Scientist: The target is a periplasmic protein from Neisseria: MKYMISFLKKTFELMSWVLVILIIGTFYDYYQIRQYAELEKKSISNILLYAQKEKFRLESKDKYMRGGYTKYKFIFSEYSNTTFLNFINDLKKDNYLPLDGYGHGFLCRKGESISINIYPEINKFILVWGYPENLCADSN

The starting minibinder is: MSLAEAIRRILAWLRENPGASANEFIDYLADLAKEADPDSPQGLFIWNVIKVAAAGAGISEDEAEERYRRRKSQ

Computed backbone of the complex, before any changes:
Amino acid sequence: MKYMISFLKKTFELMSWVLVILIIGTFYDYYQIRQYAELEKKSISNILLYAQKEKFRLESKDKYMRGGYTKYKFIFSEYSNTTFLNFINDLKKDNYLPLDGYGHGFLCRKGESISINIYPEINKFILVWGYPENLCADSN
Amino acid sequence: MSLAEAIRRILAWLRENPGASANEFIDYLADLAKEADPDSPQGLFIWNVIKVAAAGAGISEDEAEERYRRRKSQ
Repeated sequence: MKYMISFLKKTFELMSWVLVILIIGTFYDYYQIRQYAELEKKSISNILLYAQKEKFRLESKDKYMRGGYTKYKFIFSEYSNTTFLNFINDLKKDNYLPLDGYGHGFLCRKGESISINIYPEINKFILVWGYPENLCADSN
Repeated sequence: MSLAEAIRRILAWLRENPGASANEFIDYLADLAKEADPDSPQGLFIWNVIKVAAAGAGISEDEAEERYRRRKSQ
């Protein structure tokens, strides 16, 4: 009985400690997101501008449950390698550069990531913007 | 919903569902997360709890995200 009471007390203290750590980590994450909000806003407005130049239309925007990632679904009237490469070239001119071995589908800029998947059969592509992205941590 | 309210609801759910599986807990958390901005303290807290529960159950973060997105669309 004496050891059971001590064990229960330690278990309760451990669960309280886990809760405190989760709360502290939550506010650290929240502070980081607030500090980068201006970067996200500027980056997305530029990306939308490049998309508009190629007549890609934003169909939907959906934030990921994990913080810092947003999915943008674009539609186009007719698939064209030329218009898509023009969009990619605008991103490259804005320093979104392919990560070695990933090709045009994954671009990095100073911890920002852009992931692109094309669905020509339904005239759509999906762009996921993310920050911070570990694979992009060393990018310029 | 506030961060304090999110914490209270999660703790109450755990008290009321002592035999629940990790998968049942994650499904509850995904439903709860619909009520919060993902960039708010409460949204980030719920996601952090999901990550811990998923790790304990051997479920990837990508799978947990997919569950949330599937439930959000339905």

Colleague: All structures and outcomes here are computational predictions, not measurements.

Scientist: Binder A33, in helix 2, rests against target M65. What is your best estimate: does A33→I strengthen, weaken or preserve binding?

Colleague: Preserves it, by this prediction. Isoleucine still meets M65, and binder P38 gains contact with target K63, but the extra bulk seems to add little. A33 stays.

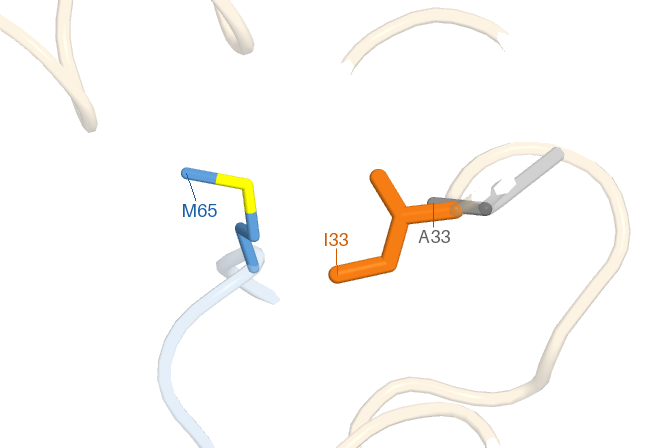
A33→I beside target M65, with the old side chain gray, the new one orange and the target blue. These views use one predicted model apiece and draw its polar contacts as dashes; the description keeps to bonds found in a majority of the models.

Scientist: Binder L44, in helix 3, lies against the target's helical D29, Y30 and I33. How does L44→N affect recognition?

Colleague: Predicted recognition suffers, so L44 stays. The mutant cannot be placed reliably, but a polar amide probably suits this largely hydrophobic patch poorly.

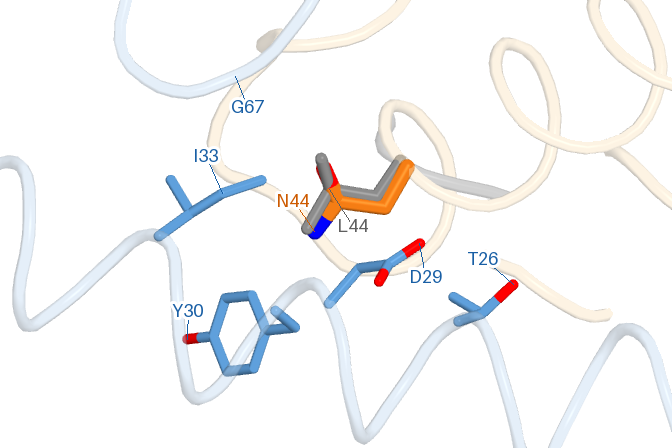
L44→N with target T26, D29, Y30 and I33.

Scientist: Binder loop residue D39 touches target I33 and forms a salt bridge with target K63. Does D39→F leave binding intact?

Colleague: No, it is predicted to impair binding. Phenylalanine contacts target I33, K63 and G67, while target R66 gains a salt bridge to binder E61 and loses its backbone hydrogen bond to binder E65. The new contacts apparently cannot repay that loss and the broken K63 pairing.

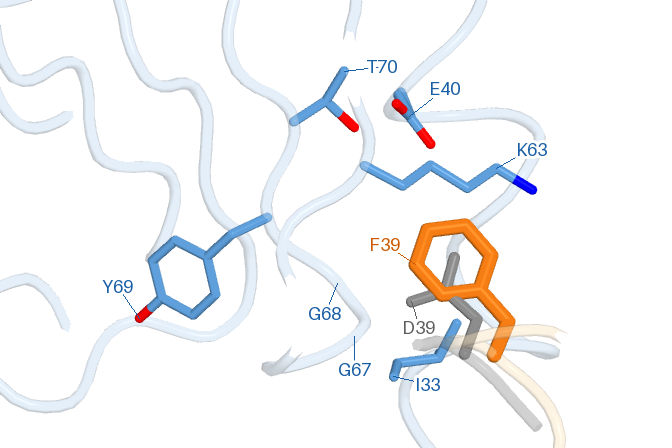
D39→F with target I33, K63 and G67.

Scientist: Binder R69, in helix 4, pairs with target D62 and touches Y64, but sits near the target's positive K71. Characterise R69→Q together with L44→A, which trims the leucine facing the target helix.

Colleague: Favourable: predicted binding improves, making this the best design so far. Q69 keeps the Y64 contact and hydrogen-bonds to K71, while A44 only grazes target T26 and I33. Relief of charge repulsion may help, but this pair doesn't separate the two contributions.

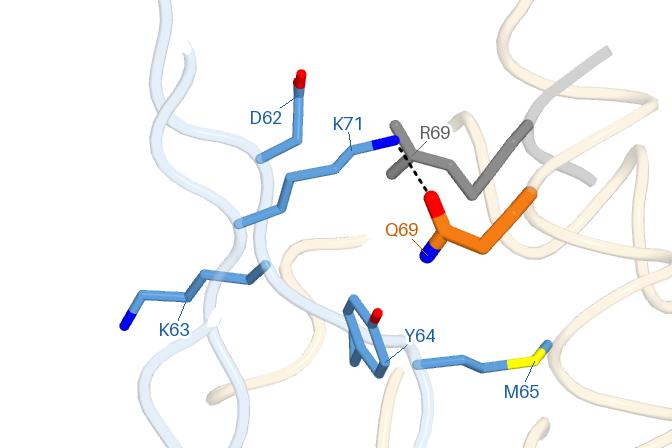
R69→Q with target D62, Y64 and K71.

Scientist: Would you keep or drop Q69→R, which replaces the glutamine bonded to target K71?

Colleague: Either way; computed binding hardly shifts, and Q69 stays. Arginine regains its salt bridge to target D62 along with the like charge near K71, and these may cancel.

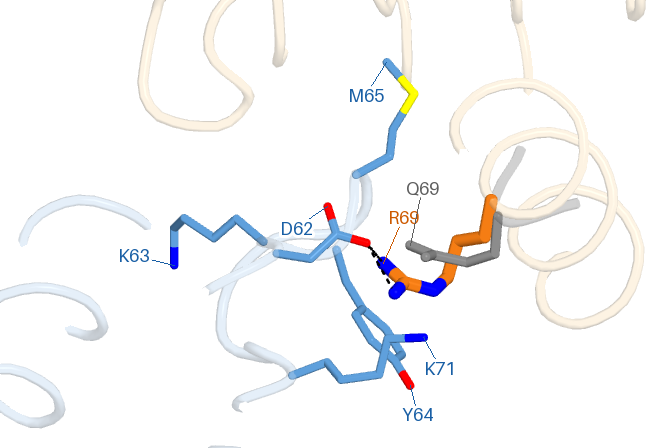
Q69→R with target D62, Y64 and K71.

Scientist: Binder loop residue P38 leans on target K63. Where does P38→F stand relative to the best design so far?

Colleague: Behind it in predicted binding. Phenylalanine meets target Y64 and M65 instead, and binder D39 loses target I33. Proline's rigidity may hold this loop in a useful shape.

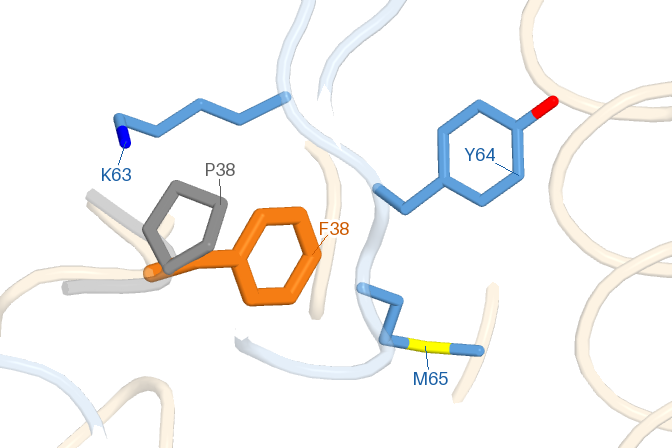
P38→F with target K63, Y64 and M65.

Scientist: Binder W47, in helix 3, covers target loop residues M65 and R66. Do you estimate that W47→Q strengthens, weakens or preserves binding?

Colleague: Weakens it greatly, by this prediction. No reliable binding arrangement emerges. Glutamine probably cannot replace the broad aromatic surface that tryptophan offers those long side chains.

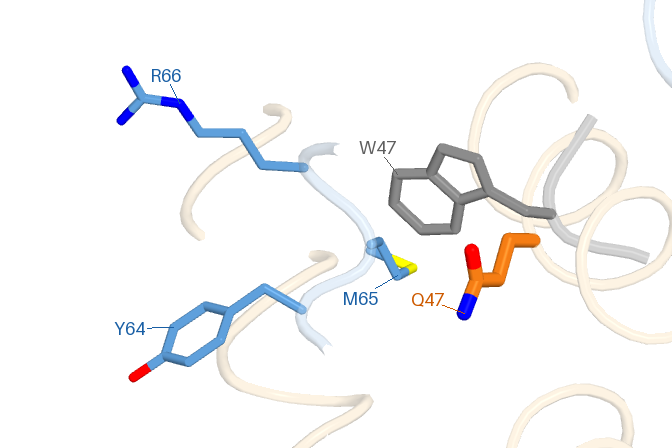
W47→Q with target Y64, M65 and R66.

Scientist: Binder I50, in helix 3, touches target M65, and binder Q69 meets target Y64 and K71. Help me understand how I50→T with Q69→R affects recognition.

Colleague: Recognition is expected to suffer. T50 still touches M65; R69 pairs with target D62 and contacts Y64 and the like-charged K71. Since Q69→R alone is about neutral, the likely cost is threonine, a smaller, more polar partner for methionine.

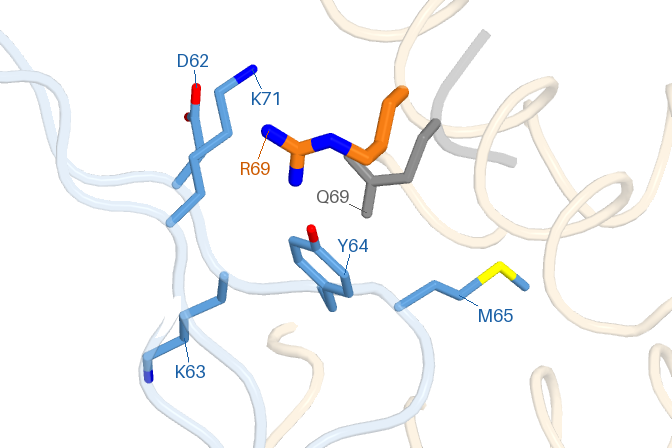
Q69→R in the double mutant, with target D62, Y64 and K71.

Scientist: Binder A44 only brushes target T26 and I33. Does A44→L leave binding intact?

Colleague: Yes, essentially untouched in the prediction, so A44 stays. Leucine recovers target D29, Y30 and I33, and the contacts don't explain why that brings no gain. Neither reversal alone clearly undoes the benefit of L44→A with R69→Q, so neither mutation earns sole credit.

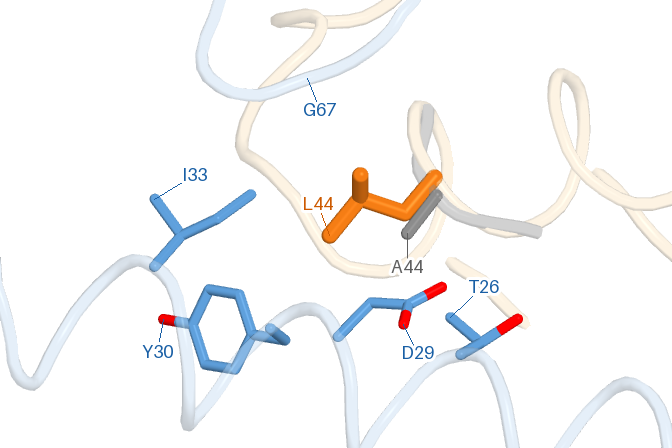
A44→L with target T26, D29, Y30 and I33.

Scientist: Characterise the effect of A44→I, at that same lightly touching alanine.

Colleague: Favourable: modelled binding improves, and this becomes the best design so far. Isoleucine fits against target T26 as well as D29, Y30 and I33. It branches closer to the backbone than leucine, which may match this helical surface better.

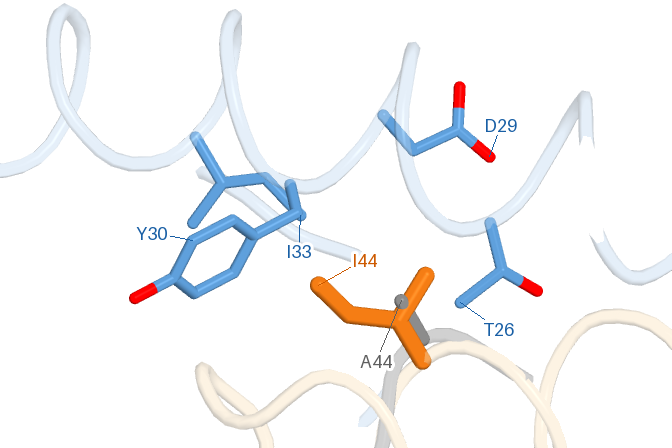
A44→I with target T26, D29, Y30 and I33.

Scientist: Binder G43, in helix 3, scarcely reaches target M65. Would you keep G43→M or drop it?

Colleague: Keep it; predicted binding improves, so it is now the best design so far. Methionine settles against M65, although binder N48 loses its hydrogen bond to target T26. The side chain plausibly fills empty space, and methionine also favours a helix more than glycine does.

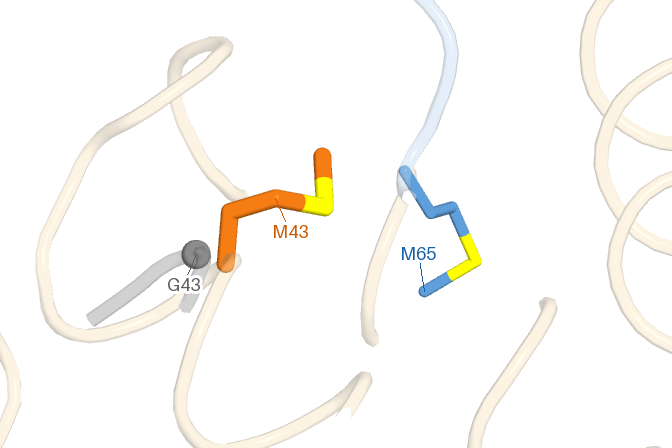
G43→M beside target M65.

Scientist: Binder I44 contacts target T26, D29, Y30 and I33. Where does I44→Y stand against the best design so far?

Colleague: Far behind in computed binding. Tyrosine trades T26 for target G67, while binder I7 loses target L19 and binder D39 loses I33. The ring may be too large, shifting the binder away from other contacts.

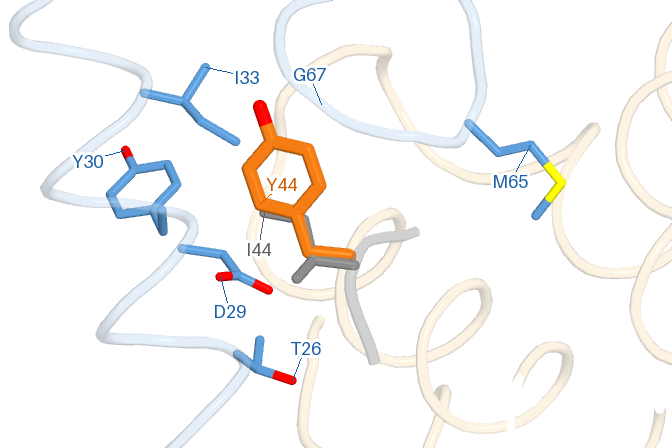
I44→Y with target T26, D29, Y30, I33 and G67.

Scientist: Binder E65, in helix 4, lies against target Y64 and M65 and hydrogen-bonds to the backbone of target M65 and R66. Would E65→Y strengthen, weaken or preserve binding?

Colleague: Weaken it sharply, by this prediction. Tyrosine touches only R66, and binder I7, A33 and D39 lose contact with target L19, M65 and I33, respectively. The carboxylate probably anchors the target loop by accepting backbone hydrogen bonds that tyrosine fails to reproduce.

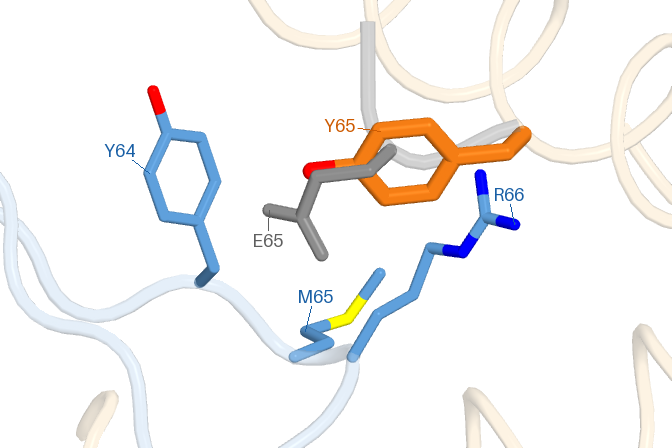
E65→Y with target Y64, M65 and R66.

Scientist: Binder I46, in helix 3, just skims target M65. I wonder what I46→T does to recognition.

Colleague: Predicted recognition suffers, although threonine makes fuller contact with M65. The contacts don't explain this; perhaps isoleucine supports the binder's own fold.

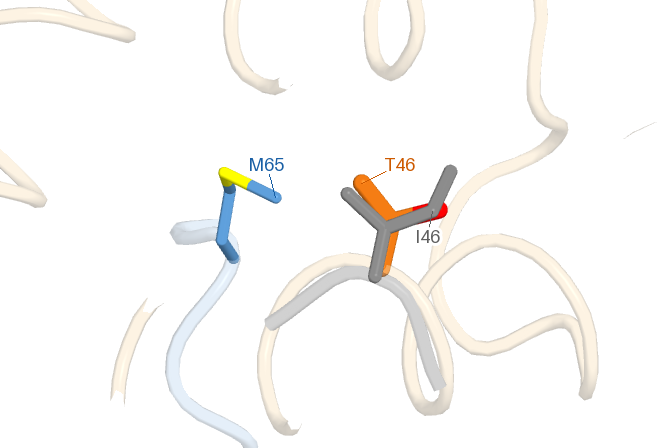
I46→T beside target M65.

Scientist: In the best design so far, binder Q69 now only brushes target D62, K63, Y64 and K71. Does Q69→W leave binding intact?

Colleague: No, it severely impairs modelled binding. Tryptophan presses on target D62 and K63, binder K51 reaches target M65, and the binder's own D62 pairs with target R66. However, binder A33, P38 and D39 lose target M65, K63 and I33, respectively, suggesting that the bulky ring displaces the binder.

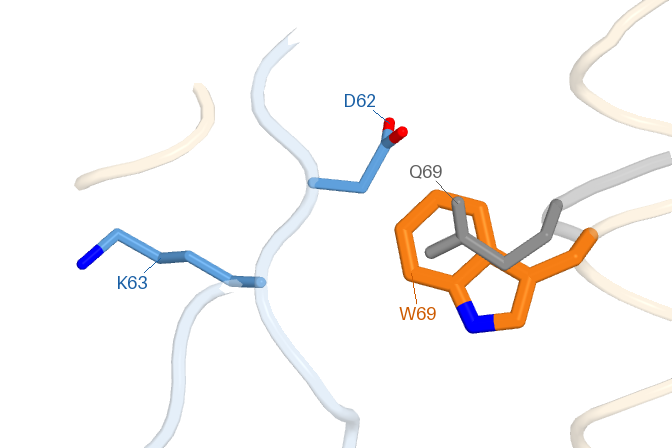
Q69→W with target D62 and K63, the old binder overlaid on the new pose.

Scientist: Binder I44 sits against the target helix, while binder I46 grazes target M65. Characterise I44→N with I46→L.

Colleague: Very unfavourable: predicted binding suffers greatly. N44 retains only target Y30, L46 still hardly reaches M65, and binder D39 loses target I33. Lost hydrophobic contact at 44 would fit the earlier asparagine mutant, but I46→L may contribute too.

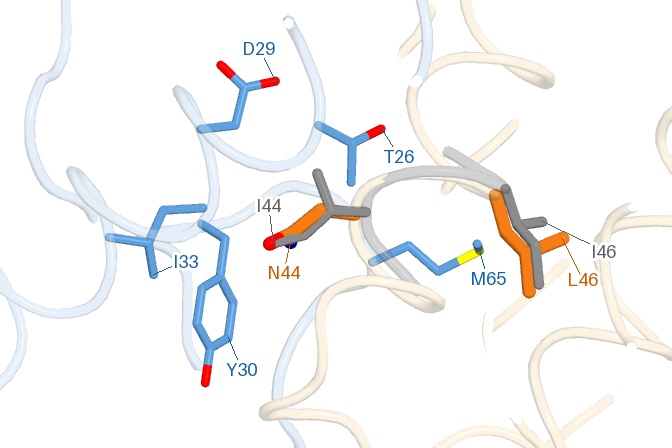
I44→N and I46→L with target T26, D29, Y30, I33 and M65.

Scientist: Which design is best overall?

Colleague: The one carrying G43→M, L44→I and R69→Q relative to the start. It is predicted to bind far better, with a confidently modelled interface: MSLAEAIRRILAWLRENPGASANEFIDYLADLAKEADPDSPQMIFIWNVIKVAAAGAGISEDEAEERYQRRKSQ

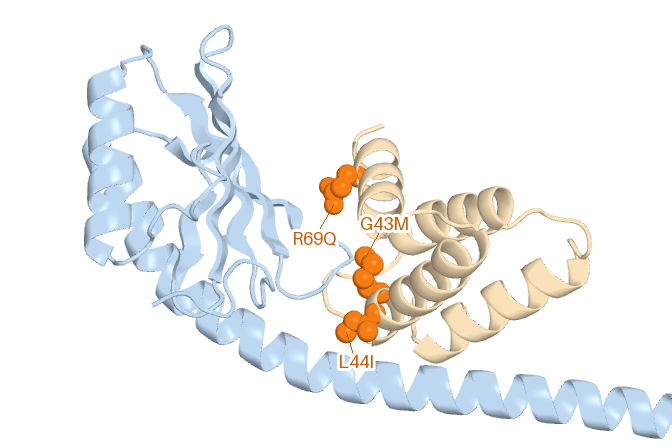
The final complex, with the target pale blue, the binder pale orange and side chains that differ from the start as orange spheres.

Scientist: What does this target want from a binder?

Colleague: The predictions favour hydrophobic coverage of two surfaces. Along the target helix, binder L3, I7, P41, I44 and F45 supply it, though only 44 is varied here. Isoleucine does best there, alanine and leucine are tolerated, and polar asparagine and bulky tyrosine are disfavoured. Around target M65, they favour the binder's aromatic W47 with nonpolar M43 and I50, and isoleucine over threonine at 46.

They also favour keeping binder E65 for its hydrogen bonds to the target backbone, and rigid P38 and acidic D39 beside target K63. Binder position 69 accepts glutamine or arginine. Avoid large aromatics at binder 38, 39, 44, 65 and 69, where their new contacts come at the expense of existing ones and predicted binding falls.